# Substitutions in an antibody Fv directed at a Salmonella enterica ankyrin repeat domain-containing protein

Target sequence: MNQKLKNNDSHNLFRIKSSEELSKLLSTGTDINMLTSSGQNALFHCKYPELMKEMINAGININQTDTLDRNALFYTLFPETLSVLTEHGIDINHTDTLGRNAFFTLMTLNLPGY

Starting Fv: VH: QVQLQESGPGLVKPSETLSLTCTVSGFTGPNYQDHWVRQAPGKGLEWLGVINQDGISEYNTPFTSRLTISVDTSKNQFSLKLSSVTAADTAVYYCARGPNDTPEHWGQGTLVTVSS VL: EIVLTQSPDFQSVTPKEKVTITCRASQSVSGYLHWYQQKPDQSPKLLIKHASTLESGIPSRFSGSGSGTDFTLTINSLEAEDAATYYCQQYYRDPFTFGQGTKLEIK

Modelled complex:
């Protein structure tokens, strides 16, 4: 087992795919609201709807905005994760530094499911 | 216009580390990801991994212990290091960039040969 | 991981004919699939993104369709320059995967 990959702690929270991995990181004292250099927490990067629910239940800040004044809704690619965010009260009307909301941005990309 | 160029040694000895850099010019904009893809001679495309602007990476399963992708946004560069190479790692290596997991721009590729 | 299986592996076709290439996923990828063209000694070129959206600069004779597990790339009225290998790629779940490729030759 390569311990160097497991000890890259600053990014591990952003790469987990399961609730078991989340629980392990939190038990070692990982701050669930740690931010990347662009001001994003792990919610911005999560592709798994059940894991996303667990992060929210564990106290991740759903209202976090990054350096472009965007919340996580701007970056979700999948209807399943979009649904988790909206069901848990993310501000669907939040606008970025250009005055655009997440739906304007997602619709201009012609992504499937939107 | 966007251009990507791979650079690095074309010959690497077995057990050593393959190291490549992709330099990007003409691309502006937020919210992109940088990919590495390889193609063994006469074979299909194989996705190696991806990294975003904040340095968050994902690797294809067989490479998780040997592959490191890194980014230097100040130089508009990203890199690949693949350790403990064998002849099976001989391939053309491509870098690519695009938004929303859509690699719209590709480098021309560089052949790396693993040989004693 | 999600395996993509293309059909056919190889096809020799006459110019002006319609060509259909399929890509079948081992599990649903919804519509999160790209198509690439690769000519000999060249890098891959994005043709179709998001299953059906034509990339800028790609001729309108190319189109993509499908969702879930079954996807199709169609070339209406094939041109000689379309001789290439075509790949599908899913980006629904990590790791991203490519199909094995379909090589088209022009008679």
């Amino acid at each position: 087992m390569n311990q160097k990959l497991k000890n890259n702690d600053s990014h591990n929270l952003f790469r987990i795919k399961s609730s078991e991995e989340l629980s392990k990181l939190l038990s070692t004292g990982t701050d669930i609201n740690m931010l990347t250099s662009s001001g994003q927490n792990a919610l911005f990067h999560c592709k798994y709807p059940e894991l996303m629910k667990e992060m929210i239940n564990a106290g991740i800040n759903i209202n976090q905005t990054d350096t472009l004044d965007r919340n996580a809704l701007f970056y979700t690619l999948f209807p399943e994760t979009l649904s988790v965010l909206t069901e848990h009260g993310i501000d669907i009307n939040h606008t970025d530094t250009l005055g655009r909301n997440a739906f304007f941005t997602l619709m201009t990309l012609n992504l499937p499911g939107y | 216009q966007v251009q990507l160029q791979e650079s690095g040694p074309g010959l690497v000895k077995p057990s050593e580390t393959l190291s490549l850099t992709c330099t990007v010019s003409g691309f502006t904009g937020p919210n992109y990801q940088d990919h590495w893809v390889r193609q063994a001679p006469g074979k299909g495309l194989e996705w190696l991994g991806v990294i975003n602007q904040d340095g968050i990476s994902e690797y294809n399963t067989p490479f998780t212990s040997r592959l490191t992708i890194s980014v230097d946004t100040s130089k508009n560069q990203f890199s690949l290091k693949l350790s403990s190479v064998t002849a099976a790692d001989t391939a053309v290596y491509y870098c690519a960039r695009g938004p929303n997991d859509t690699p719209e721009h590709w480098g021309q590729g560089t052949l790396v040969t693993v040989s004693s | 991981e999600i395996v993509l299986t293309q059909s056919p592996d190889f096809q020799s076709v006459t110019p002006k004919e319609k060509v259909t290439i399929t890509c079948r996923a081992s599990q649903s990828v919804s519509g999160y699939l790209h198509w690439y063209q690769q000519k000999p000694d060249q890098s891959p070129k994005l043709l179709i993104k998001h299953a059906s959206t034509l990339e800028s600069g790609i001729p309108s004779r190319f189109s993509g369709s499908g969702s879930g597990t079954d996807f199709t790339l169609t070339i209406n009225s094939l041109e000689a320059e379309d001789a290439a290998t075509y790949y599908c790629q899913q980006y629904y779940r990590d790791p991203f995967t490519f199909g094995q490729g379909t090589k088209l030759e022009i008679k």

Binder residues carry the prefix H: (heavy chain) or L: (light chain), and target residues carry none. Numbering is sequential along each chain.

The site combined a hydroxyl-rich loop (Thr36, Ser37, Ser38), basic residues (Arg15, Lys17, Lys47) and a hydrophobic patch (Leu77, Phe78, Leu111, Pro112) bordered by Glu80. Each variant was built on and compared with the template, the best design at that point, and only improvements were carried forward. All structures and binding effects came from computation rather than experiment.

## H:Thr102Val + L:Tyr32Phe

The first variant, H:Thr102Val + L:Tyr32Phe, left predicted binding about the same. L:Phe32 still lay against Leu77, Phe78 and Pro112 but lost the hydrogen bonds to the target backbone, suggesting that the hydroxyl was dispensable. Neither residue at H:102 made steady contact.

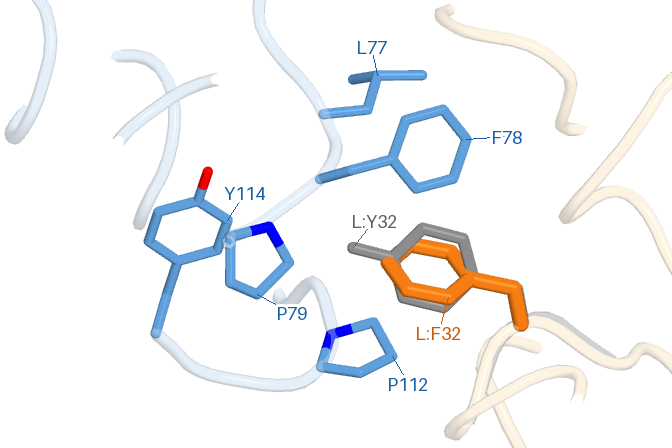
L:Tyr32Phe, with the old side chain gray, the new one orange and target residues including Leu77, Phe78 and Pro112 blue. In every panel, a dashed line is a polar contact in that particular model; the discussion ignores those that don't recur across predictions.

## H:Ser57Lys

The substitution H:Ser57Lys was made, and the predicted outcome was an improvement. The lysine only grazed Asn7 and Arg15, but the pose shifted: H:Asp101 gained a salt bridge to Arg15, L:Ser30 bonded to Glu80, and L:Tyr32 left Leu77 for Lys47. The benefit was therefore probably indirect. This variant became the template.

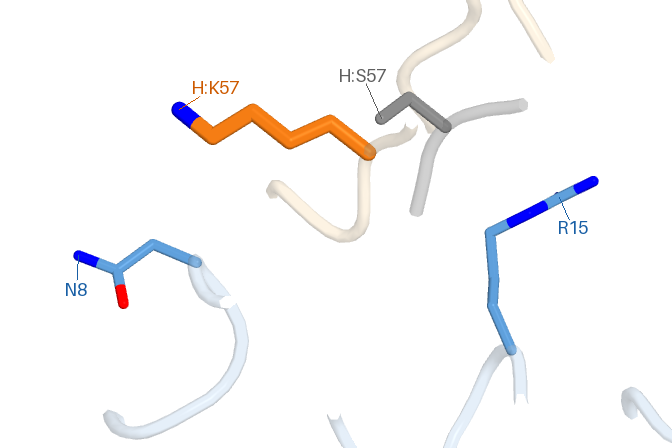
H:Ser57Lys with Asn8 and Arg15.

## L:Tyr32Ala + L:His50Phe

The binder bearing L:Tyr32Ala + L:His50Phe was predicted to engage the target about as tightly as the template. L:Ala32 retained only Phe78, and L:Phe50 exchanged Phe78 and Glu80 for Leu109. In a shifted pose H:Glu58 replaced H:Asp101 in pairing with Arg15, and L:Tyr92 reached Phe78, perhaps offsetting the losses.

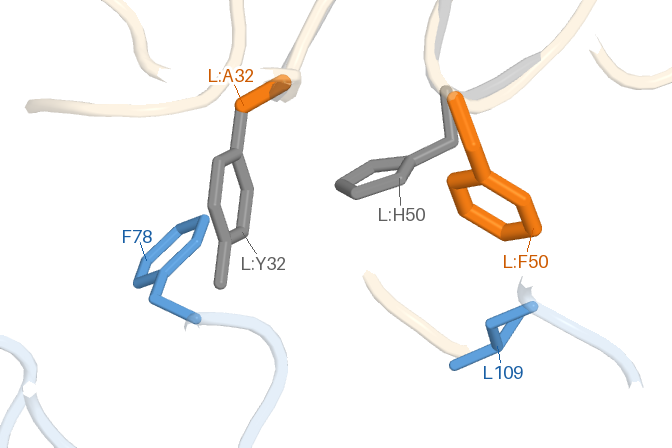
L:Tyr32Ala + L:His50Phe with Phe78 and Leu109, the old binder superposed on the new pose.

## H:Asp101Asn

Here H:Asp101Asn sharply lowered predicted binding. The aspartate had formed salt bridges with Arg15 and Lys47, whereas the neutral amide merely brushed Leu77 in an altered pose. Since the side chains are similar in size, the missing charge was the likely cause.

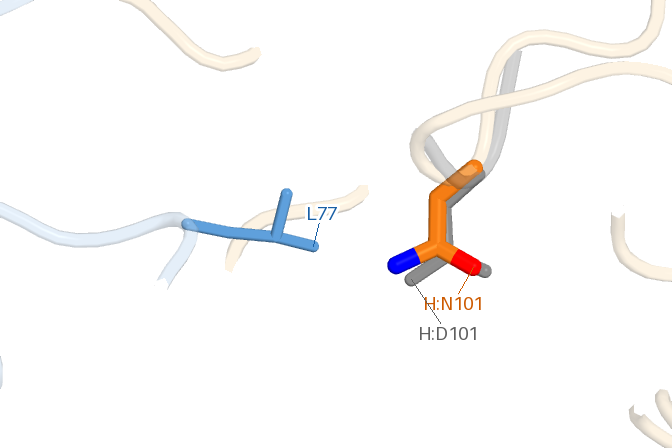
H:Asp101Asn with Leu77, the old binder superposed on the new pose.

## H:Gly55Leu + H:Lys57His

The next variant, H:Gly55Leu + H:Lys57His, worsened modelled binding. H:Leu55 scarcely reached His11, while H:His57 settled against Arg15 and bonded to it through its own backbone. The pose moved, and H:Ile56 and H:Asp101 both lost Arg15. Glycine's flexibility or lysine's influence on the pose may have mattered, but the two were not separated.

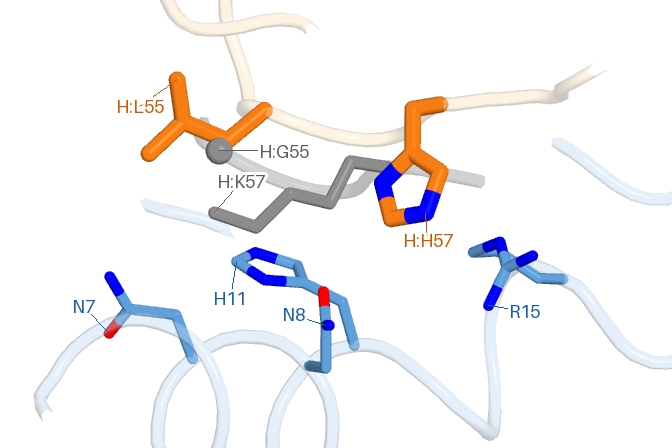
H:Gly55Leu + H:Lys57His with Asn7, Asn8, His11 and Arg15.

## H:Asn31Lys + H:Glu58Gln

When H:Asn31Lys + H:Glu58Gln was introduced, the computed outcome was a decline. H:Lys31 stayed against Tyr75 but traded a hydrogen bond with Gln40 for one with the Phe44 backbone, and H:58 remained peripheral. Both substitutions made the binder more positive, which may have suited this basic site poorly.

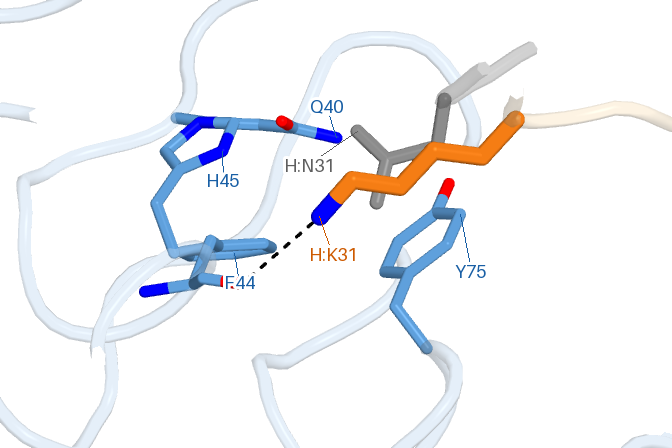
H:Asn31Lys with Gln40, Phe44, His45 and Tyr75.

## H:Asp54His + L:Asp94Tyr

The Fv carrying H:Asp54His + L:Asp94Tyr was expected to bind far less tightly than the template. H:Asp54 had hydrogen-bonded to Thr36, Ser37 and Ser38, whose hydroxyls suit a carboxylate, whereas histidine only rested on Thr36. L:Tyr94 lay against Lys17, and both L:94 and H:Asp101 lost their salt bridges to Arg15. Either substitution could have driven the decline.

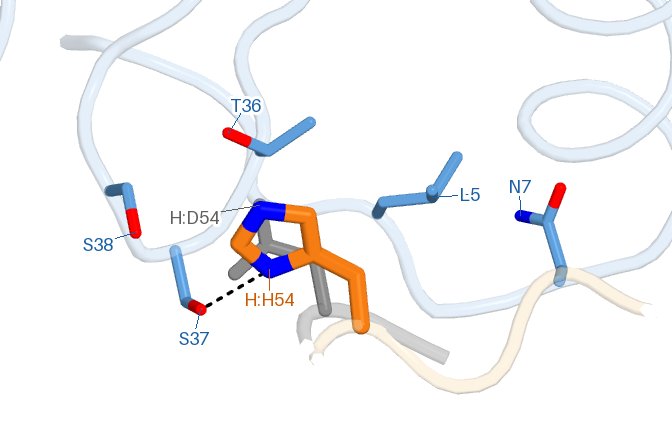
H:Asp54His with Thr36, Ser37 and Ser38.

## L:Tyr92Leu + L:Arg93Tyr

Here L:Tyr92Leu + L:Arg93Tyr kept predicted binding roughly steady. L:Leu92 preserved the packing and main-chain hydrogen bond with Tyr48, neither of which requires a ring. L:Tyr93 fitted against Lys17 and Tyr48, which arginine had only skimmed, but the pair brought no net benefit.

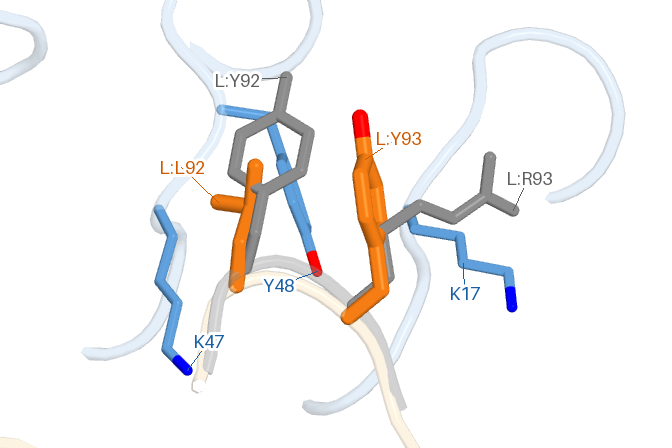
L:Tyr92Leu + L:Arg93Tyr with Lys17, Lys47 and Tyr48.

## H:Lys57Thr + H:Asn100Glu

The substitutions H:Lys57Thr + H:Asn100Glu were made, and the predicted outcome was a large decline. H:57 remained marginal to the interface, while H:Glu100 kept Leu77 but lost Phe78. These modest changes did not explain so large an effect, although placing a charge against a hydrophobic patch may have been costly.

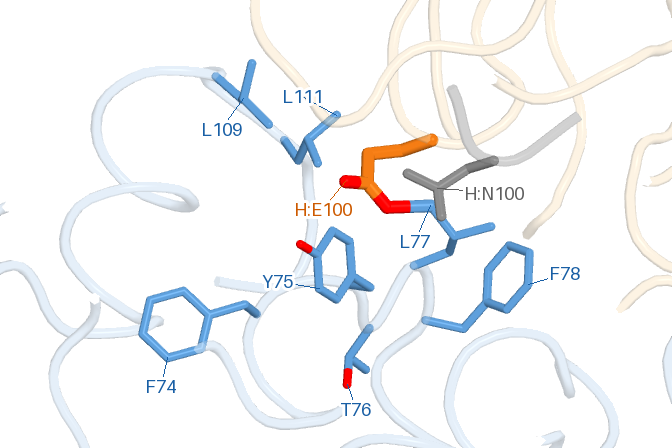
H:Asn100Glu with Tyr75, Leu77, Phe78, Leu109 and Leu111.

## L:Tyr91Ala + L:Arg93Tyr

The binder bearing L:Tyr91Ala + L:Arg93Tyr was predicted to engage the target more tightly than the template, and replaced it. L:Ala91 gave up Phe78 but kept its main-chain bond to Lys47, and L:Tyr93 again lay against Lys17 and Tyr48. A change in pose brought L:Tyr32 onto Leu77, L:His50 onto Leu111 and L:Thr53 to the Asn110 backbone. This fuller coverage of the hydrophobic patch may have accounted for the gain.

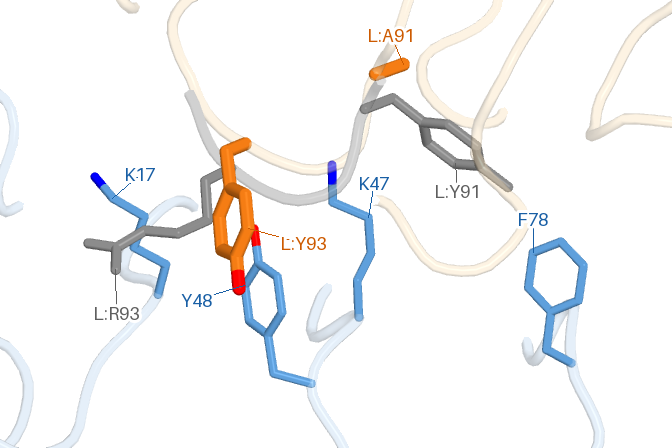
L:Tyr91Ala + L:Arg93Tyr with Lys17, Lys47, Tyr48 and Phe78.

## H:Asn100Val

Here H:Asn100Val held computed binding about level. Valine lost the asparagine's contact with Leu77 and only grazed His45, while contacts elsewhere were both gained and lost. Packing from this position thus appeared inessential.

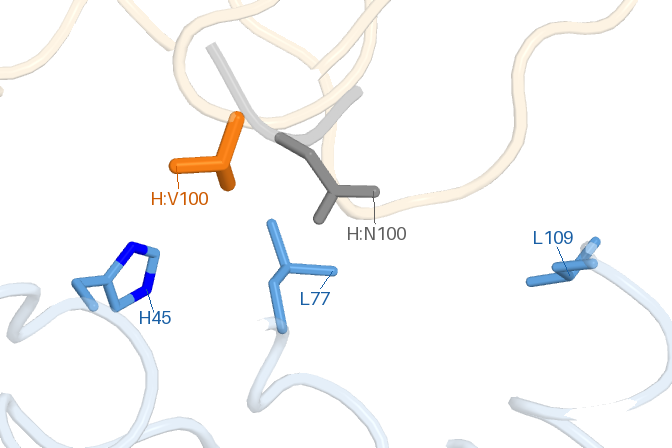
H:Asn100Val with His45, Leu77 and Leu109.

## H:Asp34Ser + H:Asn52Asp

The next variant, H:Asp34Ser + H:Asn52Asp, improved predicted binding and became the template. Neither original residue had contacted the target steadily, nor did H:Ser34, and H:Asp52 only approached His45. The contacts did not explain the gain; relocating a negative charge may have helped electrostatics or loop conformation.

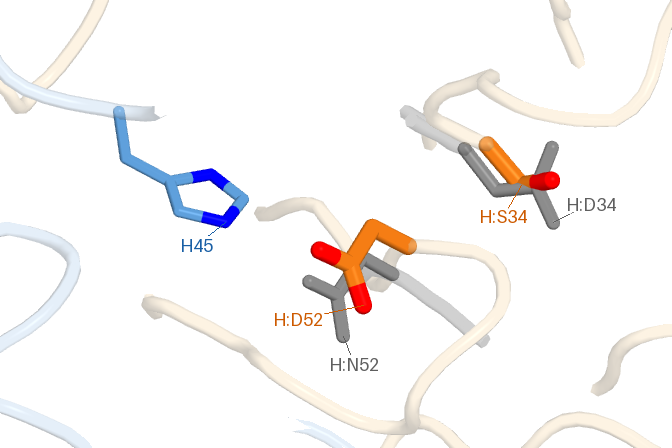
H:Asp34Ser + H:Asn52Asp with His45.

## L:Gly31Arg

When L:Gly31Arg was introduced, the modelled outcome was essentially no change. Where glycine had just brushed Phe78, arginine lay against it and formed a salt bridge with Glu80. The cost of desolvating and ordering a long side chain may have cancelled these additions.

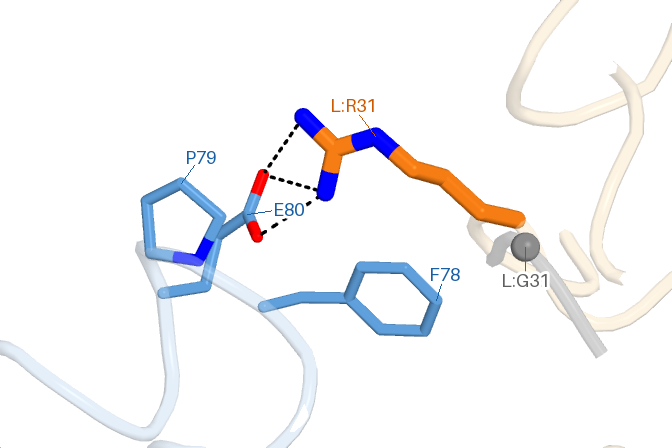
L:Gly31Arg with Phe78, Pro79 and Glu80.

## L:Ser30Gly

The Fv carrying L:Ser30Gly was expected to bind about as tightly as the template. The hydrogen bond to Glu80 disappeared without replacement, implying that it had contributed little.

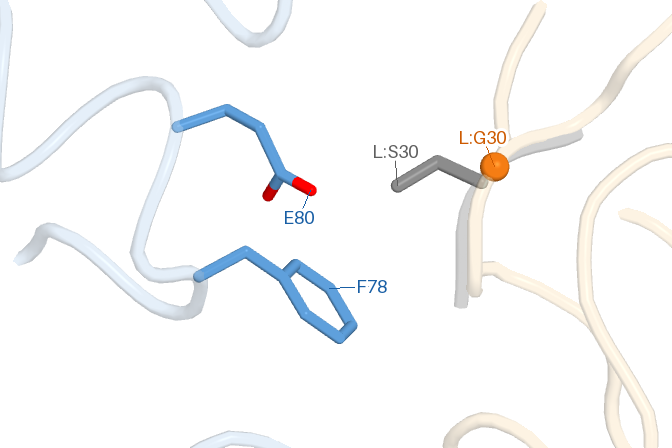
L:Ser30Gly with Phe78 and Glu80.

## L:Ala91Tyr + L:Tyr92Phe

Here L:Ala91Tyr + L:Tyr92Phe kept predicted binding nearly constant. The main-chain bonds from these positions to Lys47 and Tyr48 persisted, and L:Phe92 retained its packing despite losing the bond to the Lys47 backbone. Alanine at L:91 therefore did not seem essential.

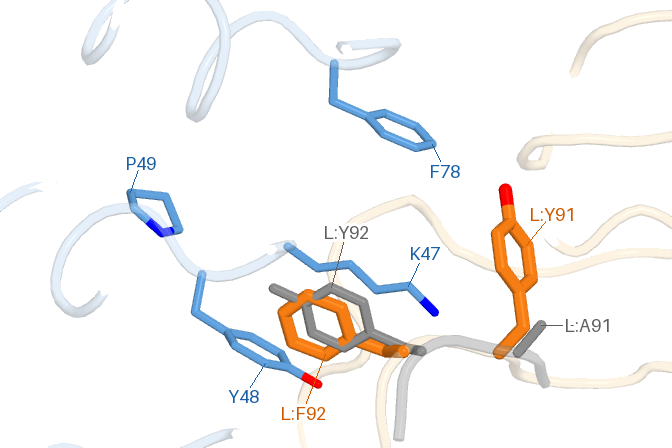
L:Ala91Tyr + L:Tyr92Phe with Lys47, Tyr48, Pro49 and Phe78.

## H:Asn31Met

The next variant, H:Asn31Met, left computed binding about the same. Hydrogen bonds to Gln40 and Tyr75 were lost, but methionine nestled against Ser38, Leu68 and Tyr75, so nonpolar contact apparently compensated.

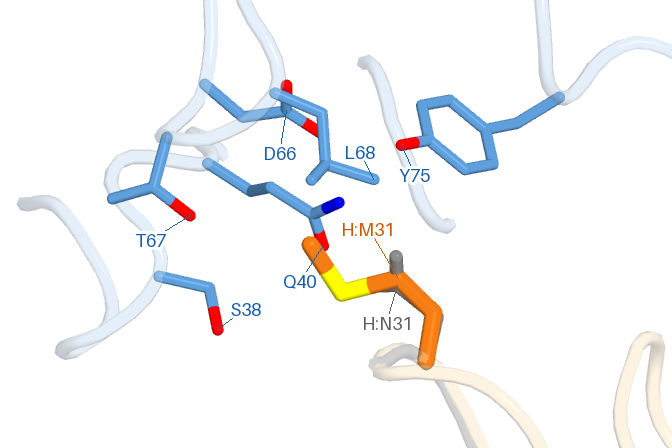
H:Asn31Met with Ser38, Gln40, Leu68 and Tyr75.

## L:Ala91Thr + L:Asp94Glu

The substitutions L:Ala91Thr + L:Asp94Glu were made, and the predicted outcome was a steep decline. L:Thr91 kept the main-chain bond to Lys47. L:Glu94 still paired with Arg15 and exchanged a main-chain bond to Lys17 for a salt bridge. Elsewhere, H:Asp54 lost its packing against Ser38, as did H:Ile56 against Thr36. The local contacts offered no clear explanation, though the longer acid or the branched threonine may have strained the fit.

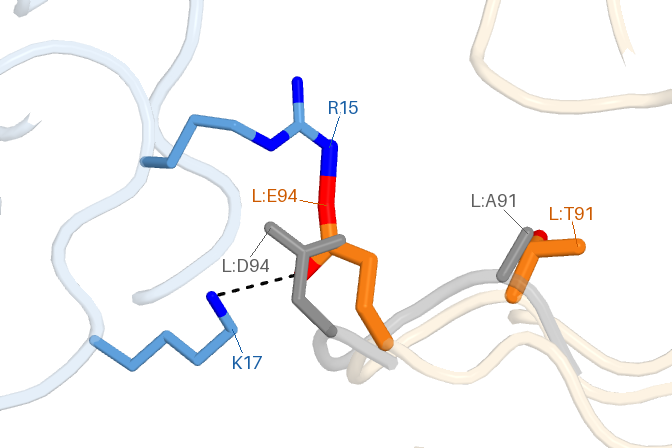
L:Ala91Thr + L:Asp94Glu with Arg15 and Lys17.

## The resulting design and the target's preferences

The best design carried H:Asp34Ser + H:Asn52Asp + H:Ser57Lys + L:Tyr91Ala + L:Arg93Tyr and was predicted to bind far better than the starting Fv.

Final Fv: VH: QVQLQESGPGLVKPSETLSLTCTVSGFTGPNYQSHWVRQAPGKGLEWLGVIDQDGIKEYNTPFTSRLTISVDTSKNQFSLKLSSVTAADTAVYYCARGPNDTPEHWGQGTLVTVSS VL: EIVLTQSPDFQSVTPKEKVTITCRASQSVSGYLHWYQQKPDQSPKLLIKHASTLESGIPSRFSGSGSGTDFTLTINSLEAEDAATYYCQQAYYDPFTFGQGTKLEIK

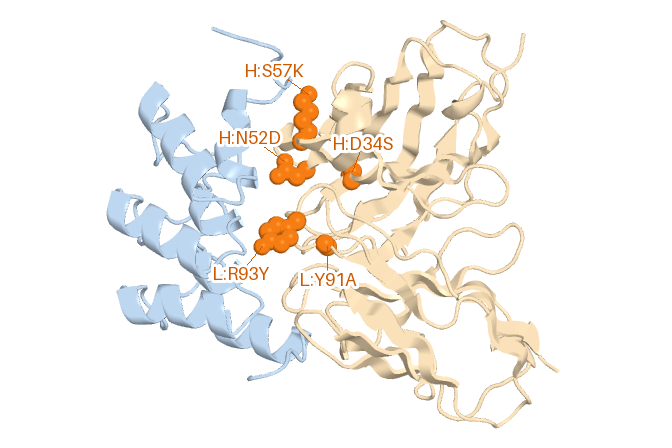
The final complex, with the target pale blue, the binder pale orange and side chains that differ from the start as orange spheres.

The predictions favored short acidic side chains facing the polar and basic parts of the site: H:Asp54 at Thr36, Ser37 and Ser38, H:Asp101 at Lys47, and L:Asp94 at Arg15. Of these, only H:Asp101 was tested alone. Around them, H:Ile56 covered Phe14, L:Tyr32 and L:His50 covered the hydrophobic patch, and L:Tyr92 and L:Tyr93 lay against Tyr48. These light-chain packing positions tolerated several replacements, and L:91 bound through its main chain. The models also preferred H:Lys57 and the pair H:Ser34 and H:Asp52, despite little direct contact.

The predictions argued against neutralizing H:Asp101. With less certainty, because the substitutions came in pairs, they disfavored replacing H:Asp54 or L:Asp94 (the latter even with glutamate), placing an acid at H:100, enlarging H:Gly55, or making H:31 and H:58 more positive. Additional contact with Glu80 brought no predicted advantage.